# Mutational analysis of a nanobody against a GCN5 N-acetyltransferase

The surface covered by the starting nanobody (VHH) comprised an acidic helical patch, a second helical patch bearing proline and tyrosine, and a largely nonpolar stretch of β-strands. The target was N-acetyltransferase GCN5 from Paenibacillaceae. All structures were modeled, so every effect on binding is a prediction rather than a measurement.

Target sequence: MSSLHYFPMTEDYASIIAKWTYDEPYSLYSMDGDEDTIAEFMNGDYFYALDNDNVLIGYICTGNSARVPGGYDIGIYHHDTYIDFGLGLHPEFTGKGMGSGFVTSSLEFIRERYQVTDIQLVVATFNERAIKVYERAGFVKGPLFQSKVGDQDIDFIVMRYSMQA

Starting nanobody: EVQLLESGGGEVQPGGSLRLSCAASGFTISRRDVSWYRQAPGKQREWVSTISSSGSTDYAESVKGRFTISRDNAKNTLYLQMSSLRAEDTAVYYCAKLSSPGGMHPGSVSSWGQGTLVTVKP

Backbone model:
């Protein structure tokens, strides 16, 4: 994977990203293109990533936008040392071995920008592909919990990364 | 810009009732899942209740039968009717907009209100 460059989200890129859809079994991550969804990408928590050829590779978020309601119930979000993190790879690049490079590049960006070595994410347990990518990047599995998504209870796993070792 | 403004908090005796309101702007309340959370001093924020975009409601076990979540779509406002209040219900209550469908963390909280304090006297 070529070097990635991260930029604060813009309305133009938010409009493109908000229309992304994913094939089964990942259709839970597909978005609706609505003005409200675009506005969420513009809330200040999001960056988009381009490669050296200006190809849009994906997006990341930090903070509240990376948190899910069930995590509050089990107490994973009242901390000062972890930054909460999330990312989305462009649908055309999923399943092609690009996830590891995107995760690794994104961790370095977060570390440099926020001067932190401790990163936390949550991921749906059905997303075994992402869990394996995170483990290869150095994340360690943590607690399991449920969070409601629409009318469904979805199982999530906490994963944590610390660079200081 | 999404804004959530809670109101209706105050002091109440045990067994009393309050109705909290959350006036929403910058999005249509009926198109998203919206929730109430609360945070007692020195404790972690905890989920209280959600009303989904489809109108389905759900409640934390500690408040079932005492609290009712509802919304008024014409006023773009979320409500929490609280009854049979107890000392352990004392907290700052927050309105939360859950994220649009999809994305990297479906169902995440995309916006919080500033909160309204509910105090149930001993």
């Amino acid at each position: 994977m070529s070097s990635l460059h991260y930029f604060p989200m813009t309305e133009d890129y938010a409009s493109i990203i908000a229309k992304w859809t994913y094939d089964e079994p990942y259709s839970l991550y597909s978005m609706d293109g609505d003005e409200d969804t675009i506005a969420e990408f513009m809330n200040g928590d999001y960056f988009y990533a381009l490669d050296n050829d200006n190809v849009l590779i994906g997006y990341i978020c930090t903070g509240n936008s990376a948190r899910v309601p069930g995590g509050y119930d089990i107490g994973i979000y009242h901390h000062d040392t972890y930054i909460d993190f999330g990312l989305g790879l462009h649908p055309e690049f999923t399943g092609k071995g690009m996830g590891s490079g995107f995760v690794t590049s994104s961790l370095e960006f977060i570390r440099e920008r926020y001067q932190v070595t401790d990163i936390q994410l949550v991921v749906a347990t059905f997303n075994e592909r992402a869990i394996k990518v995170y483990e290869r990047a150095g994340f360690v599995k943590g607690p399991l919990f449920q969070s409601k998504v629409g009318d469904q209870d979805i199982d999530f796993i906490v994963m944590r990364y610390s660079m200081q070792a | 810009e999404v804004q959530l403004l809670e109101s209706g908090g105050g002091e109440v005796q045990p067994g009393g009732s309050l109705r909290l309101s959350c006036a929403a702007s910058g999005f249509t309340i009926s198109r998203r899942d919206v929730s109430w959370y609360r945070q007692a001093p020195g404790k972690q924020r905890e989920w209280v209740s959600t009303i989904s975009s489809s109108g389905s409601t759900d409640y934390a076990e500690s408040v079932k039968g005492r609290f009712t979540i509802s919304r008024d779509n014409a006023k773009n406002t979320l409500y929490l009717q609280m009854s049979s209040l107890r000392a352990e219900d004392t907290a700052v209550y927050y309105c939360a907009k859950l994220s649009s469908p999809g994305g990297m963390h479906p169902g995440s909280v995309s916006s919080w209100g500033q909160g309204t304090l509910v105090t149930v006297k001993p």

Residues were numbered sequentially along each chain, without an antibody numbering scheme. All mutations were in the binder, and each candidate was built from and compared with the incumbent, the best design up to that point.

## 1. P106->G

In CDR3, P106->G removed a ring that rested against target L28, Y29 and V149. The mutation was predicted to be deleterious and was dropped. Glycine only grazed target V149, and binder K97 lost its salt bridge to target D36. Giving up the ring's packing and rigidity, with nothing in return, probably accounted for the cost.

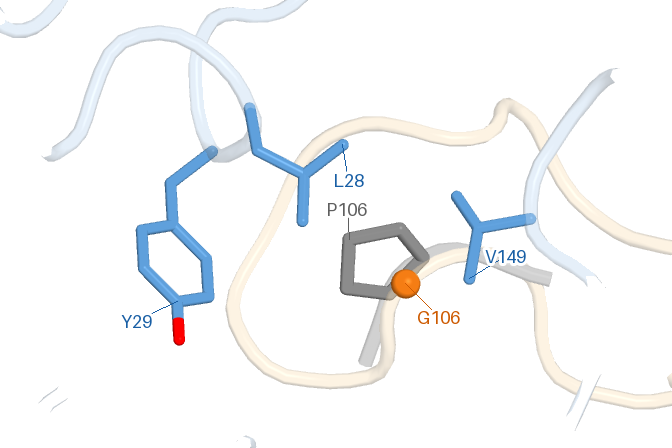
P106->G, with the old side chain in gray, the new residue in orange and target L28, Y29 and V149 in blue. In every panel, a dashed line is a polar contact in that particular model; the discussion ignores those that don't recur across predictions.

## 2. M104->P

M104->P replaced a CDR3 methionine that contacted target Y46, Y59, I60, C61, G86 and L87, with a backbone hydrogen bond to Y59. This candidate was a better predicted binder and became the incumbent. Proline lay against target E40, F41 and Y46, while binder S99 and G102 gained hydrogen bonds to target E40 and D32, respectively. Its restricted backbone may have favored a useful loop shape.

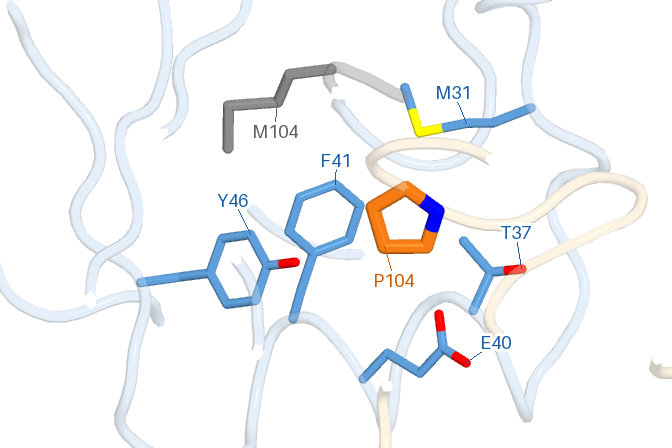
M104->P near target E40, F41 and Y46, with the old binder laid onto the new pose.

## 3. S99->H, S100->D and S108->Q

Three CDR3 serines changed together: S99 had hydrogen-bonded to target E40, S100 had contacted target V149, and S108 had skimmed target S65 and R67 to P69. By the model, the candidate was far less likely to bind, and it was discarded. It could not be placed reliably on the target. Added bulk or a negative charge near the acidic patch may have interfered, but no mutation was isolated.

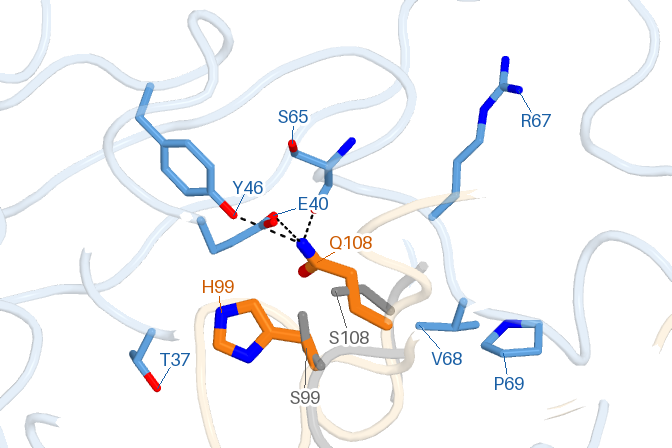
S108->Q and S99->H with target T37, E40, Y46, S65 and P69.

## 4. V109->T

V109->T introduced a hydroxyl where the CDR3 valine touched target P69 and paired backbone to backbone with target R67. The change was expected to help and was carried forward. Threonine preserved those contacts and added hydrogen bonds to the backbone of target N64 and R67. Being shaped like valine, it probably satisfied these polar groups without disturbing the fit.

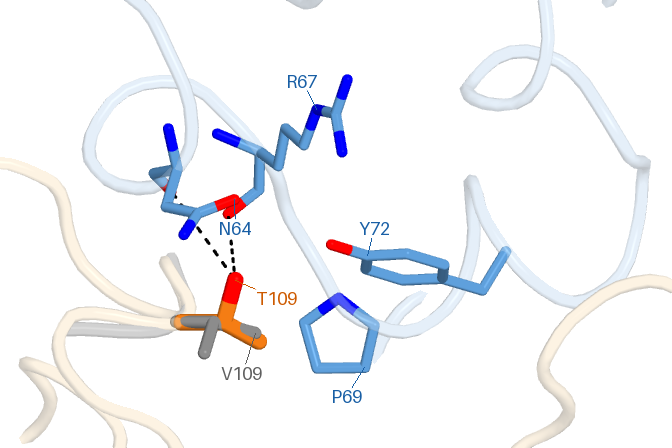
V109->T among target N64, R67, P69 and Y72.

## 5. P104->W

P104->W put a large aromatic group in place of the CDR3 proline beside target E40, F41 and Y46. It was predicted to be strongly deleterious, so proline stayed. Tryptophan reached target L87, G88, A130 and Y134 instead, and binder G102 lost backbone hydrogen bonds to target D32 and T37. Accommodating the indole without proline's constraint likely distorted the loop.

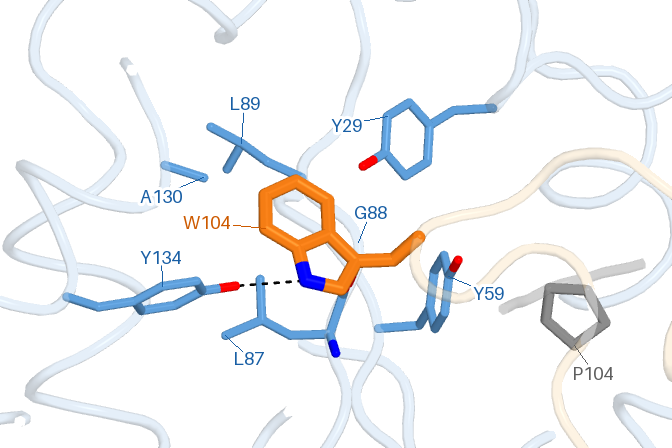
P104->W near target L87, G88, A130 and Y134, with the old binder laid onto the new pose.

## 6. P106->G and G107->Q

These mutations altered CDR3 neighbors: P106 lay against target L28 and Y29, and G107 only brushed target R67 to P69, K148 and V149. The pair was predicted to be beneficial, and both entered the incumbent. Glycine made little contact, but glutamine settled against target V149, and binder R32 regained salt bridges to target D34 and D36. Because P106->G alone had been unfavorable in the starting design, glutamine or the intervening mutations presumably compensated for the missing ring.

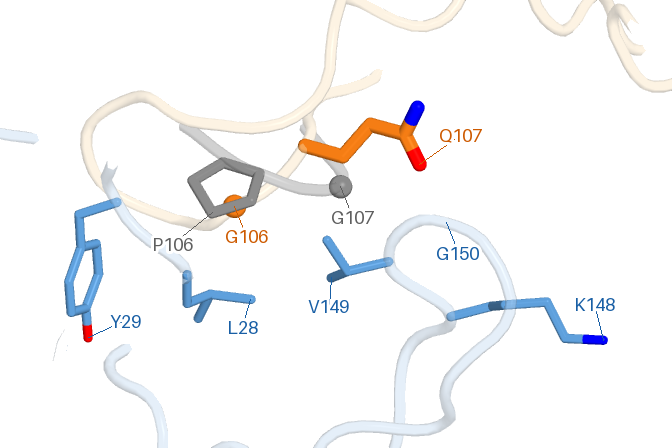
P106->G and G107->Q beside target L28, Y29, K148, V149 and G150.

## 7. T28->R

T28->R added a positive charge at a CDR1 position with no stable target contact. The predicted effect was neutral, and the incumbent was retained. Arginine only grazed target D36, probably too loosely to benefit from the opposite charge. A new salt bridge between binder R32 and target E40 brought no evident advantage.

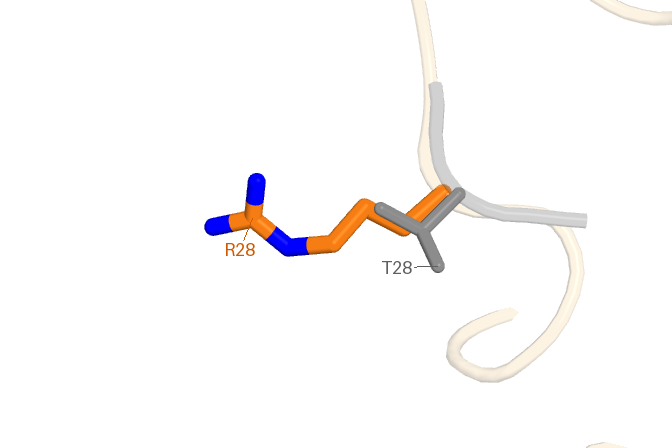
T28->R, with no target residue close enough to be drawn.

## 8. T28->R and H105->S

T28->R, at the same noncontacting position, was combined with H105->S in CDR3. The histidine had nestled against target A66, V68 and V122 and hydrogen-bonded to the backbone of A66, F85 and V122. The candidate was about as likely to bind as the incumbent, by the model, and was not adopted. Arginine found no lasting partner, and serine made only glancing contacts, including with target V68 and V122. The histidine thus appeared less important than its contacts suggested.

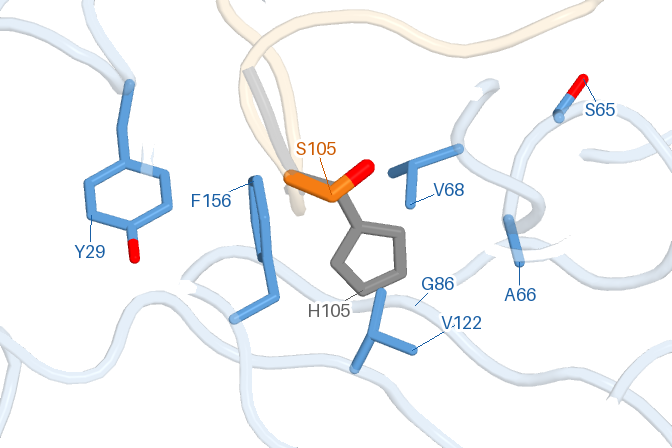
H105->S among target Y29, A66, V68, V122 and F156.

## 9. P101->S

P101->S replaced a CDR3 proline at the fringe of target S30 and M31. The result was a poorer predicted binder and was set aside. Serine made the same faint contacts, while binder Q44 and H105 lost hydrogen bonds to the backbone of target D73 and F85, respectively. The proline probably contributed by shaping the loop.

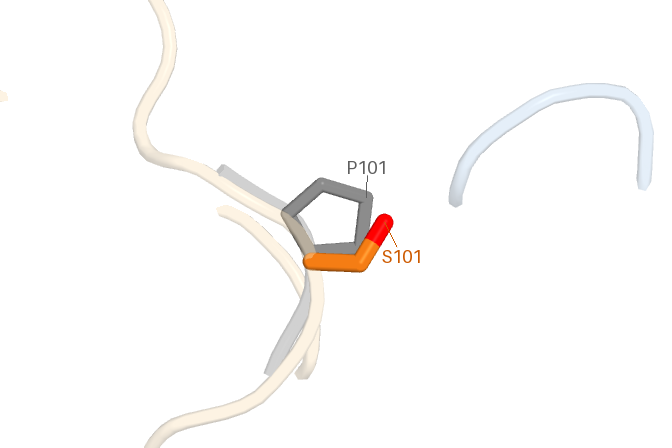
P101->S, with no target residue within drawing distance.

## 10. S99->K, H105->V and S108->D

Before these CDR3 mutations, S99 contacted target E40, S108 contacted target S65, and H105 engaged target A66, V68, F85 and V122. Together they were expected to hurt severely, and none was kept. No dependable binding arrangement emerged, so contacts could not explain the result or single out a mutation.

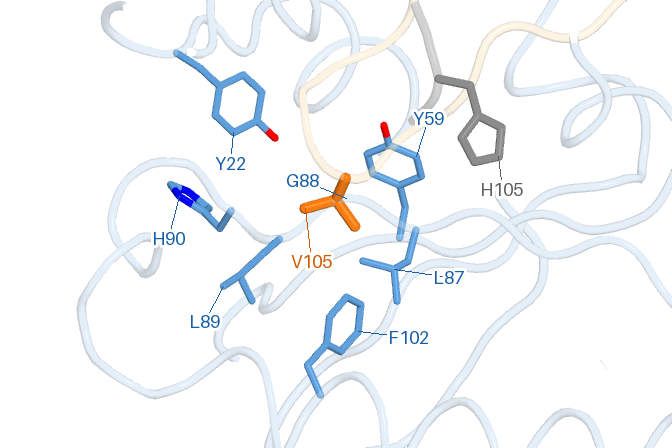
H105->V near target Y59, L87, G88 and L89, with the variant laid onto the earlier design's pose.

## 11. R32->T and P101->T

R32->T removed a CDR1 arginine salt-bridged to target D34 and D36, and P101->T replaced the CDR3 proline bordering target S30 and M31. This was a much poorer predicted binder, and the incumbent stood. Binder T32 scarcely reached target D36, and binder T101 remained peripheral. Lost charge pairing and a looser loop may both have contributed.

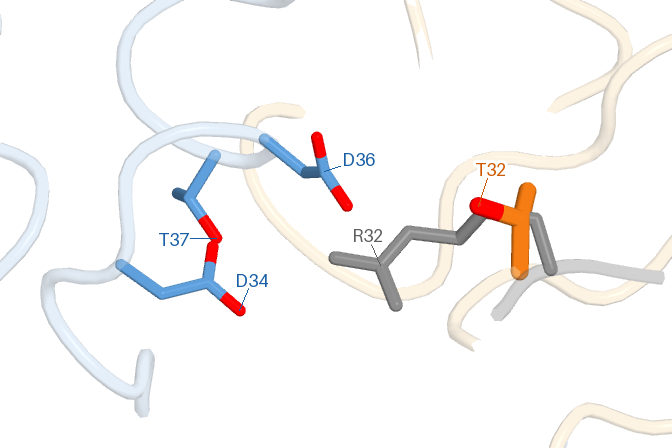
R32->T facing target D34, D36 and T37.

## 12. S108->Y

S108->Y enlarged a CDR3 residue that sat against target S65. The mutation was predicted to be highly deleterious and was rejected. Tyrosine kept that contact and hydrogen-bonded to target Y46, but binder L98 left target P69, and binder G103 lost its backbone pairing with target Y29. The bulky ring apparently gained its hydrogen bond by displacing other parts of the loop.

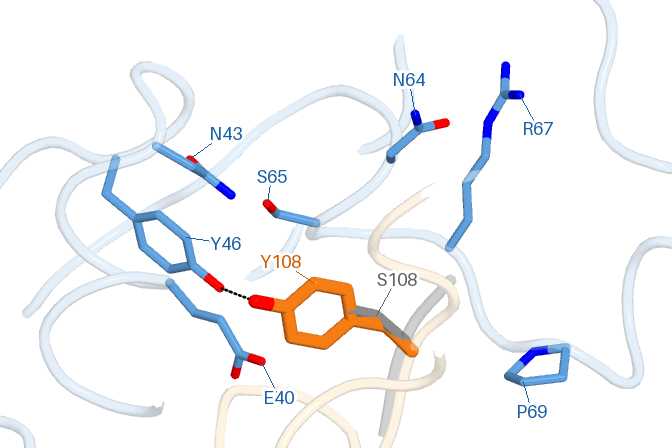
S108->Y among target E40, Y46, S65 and P69.

## 13. K97->R, L98->D and S100->W

These mutations fell at the start of CDR3, where K97 formed a salt bridge with target E40, L98 leaned on target P69, and S100 hydrogen-bonded to target T37. The model made binding far less likely, and the incumbent was unchanged. The binder's placement was too uncertain to assign contacts. A carboxylate facing proline or crowding by tryptophan were plausible but unseparated causes.

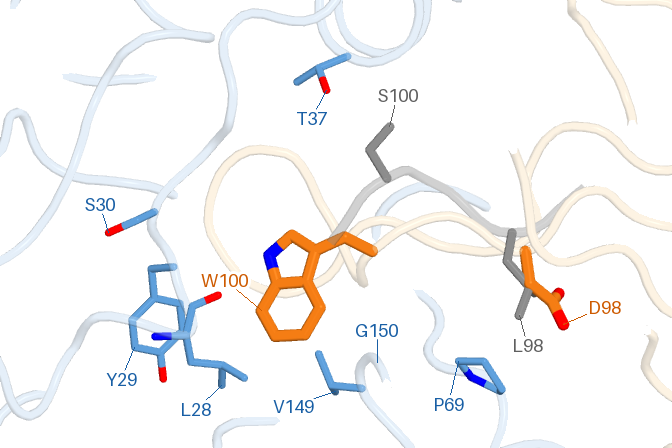
S100->W and L98->D near target Y29, T37, P69 and V149, with the variant laid onto the earlier design's pose.

## 14. T28->R, S52->Y and S100->T

Of the residues replaced, T28 in CDR1 and S52 in CDR2 had no persistent contacts, whereas S100 in CDR3 hydrogen-bonded to target T37. The combination was more likely to bind, by the model, and became the incumbent. Tyrosine lay across target G150 and D151. Threonine kept the hydrogen bond and fitted against target D36, T37 and E40, while arginine remained unengaged. The added packing at positions 52 and 100 was the likely source of the gain, although neither mutation was tested alone.

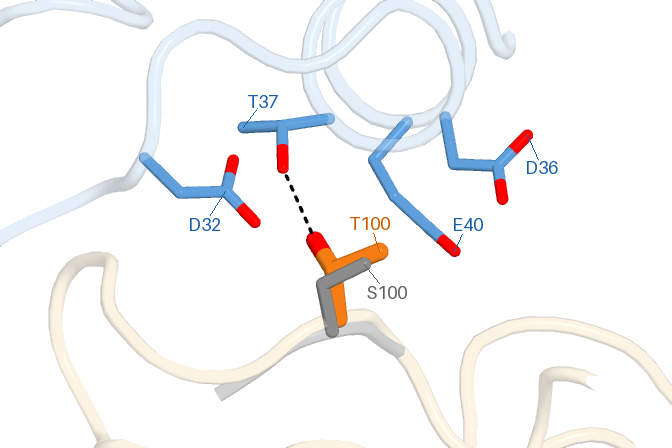
S100->T beside target D32, D36, T37 and E40.

## 15. P104->L

P104->L exchanged the CDR3 proline, which in this incumbent rested on target Y59, G86 and L87. It was expected to hurt considerably and was not retained. Leucine kept those partners and added target C61, but binder T100 lost packing with target D36 and E40, and binder T109 lost a hydrogen bond to target R67. As with methionine and tryptophan, extra hydrophobic surface seemed unable to replace proline's backbone constraint.

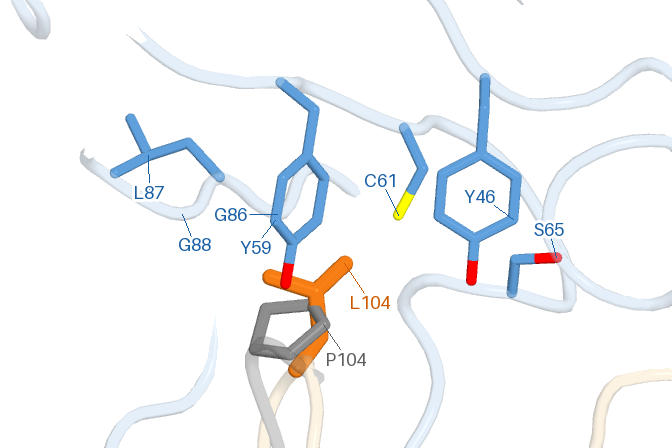
P104->L among target Y59, C61, G86 and L87.

## 16. G102->V, G106->Y and S110->K

Of these CDR3 residues, G102 had skirted target L28 to M31, G106 had grazed target L28 and V149, and S110 had hydrogen-bonded to target E40. The candidate was a far poorer predicted binder and was discarded. The nanobody shifted, with valine against target E40, F41 and Y46, tyrosine against target L28, Y29, V149 and F156, and lysine unpaired. Binder framework residues Y37 and Q44 lost contact with target Y72 and G75, respectively, suggesting that the enlarged loop no longer fitted the earlier orientation.

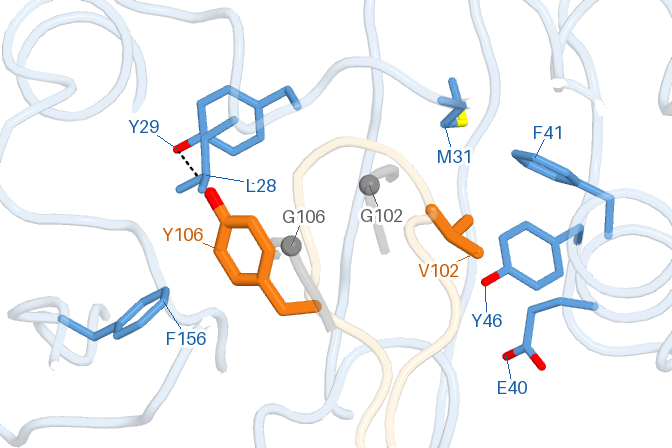
G102->V and G106->Y with target L28, Y29, E40, F41, Y46 and F156.

## 17. Q107->I

Q107->I replaced the CDR3 glutamine that lay along target V149 and hydrogen-bonded to the backbone of target G150. A large deleterious effect was predicted, so glutamine remained. Isoleucine contacted target P69 and V149 but lacked the hydrogen bond, and binder Y52 lost its hold on target G150 and D151. The amide probably helped secure this target loop against the binder.

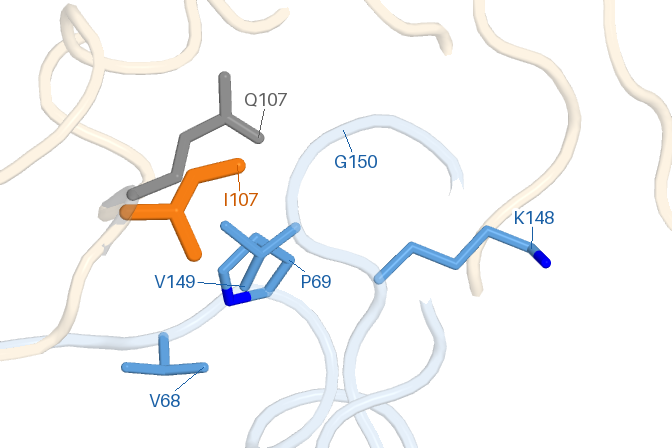
Q107->I near target P69, V149 and G150.

## 18. G102->T

G102->T added a branched side chain where CDR3 passed lightly over target L28 to M31. The mutation was expected to hurt markedly and was dropped. Threonine made only marginal contacts, while binder G103 lost its backbone pairing with target Y29, and binder T100 and P104 lost packing with target E40 and G86, respectively. The turn likely depended on glycine's small size or backbone freedom.

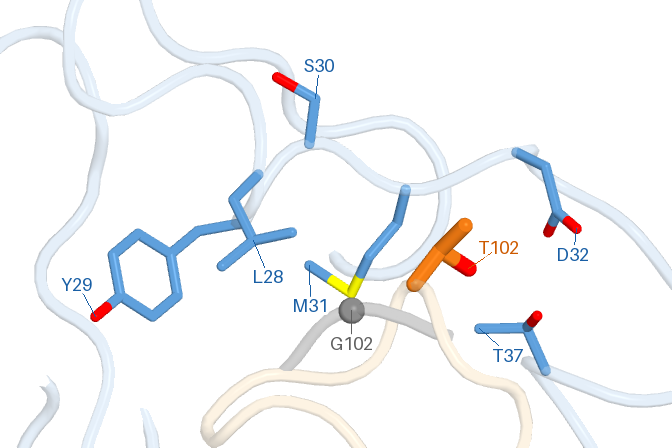
G102->T alongside target L28 to D32 and T37.

## Final design

Candidate 14 was the best overall and a far better predicted binder than the starting nanobody, with a confidently modeled interface. It carried T28->R, S52->Y, S100->T, M104->P, P106->G, G107->Q and V109->T.

Final sequence: EVQLLESGGGEVQPGGSLRLSCAASGFRISRRDVSWYRQAPGKQREWVSTIYSSGSTDYAESVKGRFTISRDNAKNTLYLQMSSLRAEDTAVYYCAKLSTPGGPHGQSTSSWGQGTLVTVKP

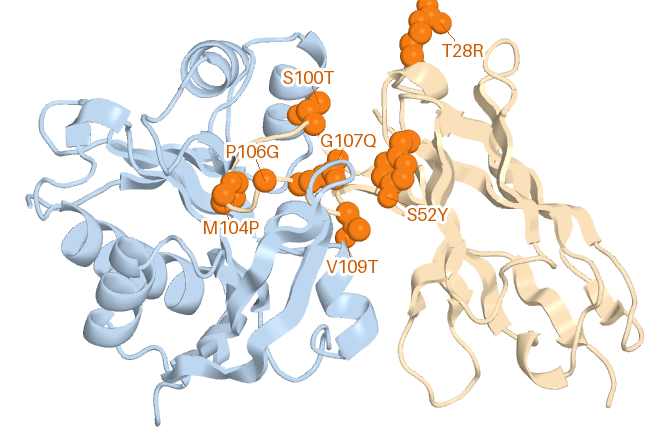
The whole final complex, with the target in pale blue, the binder in pale orange and side chains that differ from the start as orange spheres.

## What the predictions favored

The predictions favored a CDR3 whose shape was preserved, with proline at binder positions 101 and 104 and glycine at 102. They also favored polar side chains that combined packing with hydrogen bonds to the target backbone: glutamine at 107 for target V149 and G150, and threonine at 109 for target R67 and P69. Tyrosine at 52 and threonine at 100 were supported only as part of a combination.

In the final model, binder R32 and K97 supplied positive charges for target D36 and E40, with the small polar S99, T100 and S110 alongside. Binder L98 covered target P69, and framework Y37, R45 and W112 gathered around target Y72, although these roles were not tested individually. Arginine at binder position 28 and serine at 105 made little predicted difference.

The models argued against large hydrophobic residues at binder position 104, branched residues at 102, a bulky ring at 108 and loss of the amide at 107. Combinations that removed R32 or placed aspartate at 98, 100 or 108 also fared badly. On this surface, a new local contact was generally disfavored when it came at the expense of the loop's existing fit.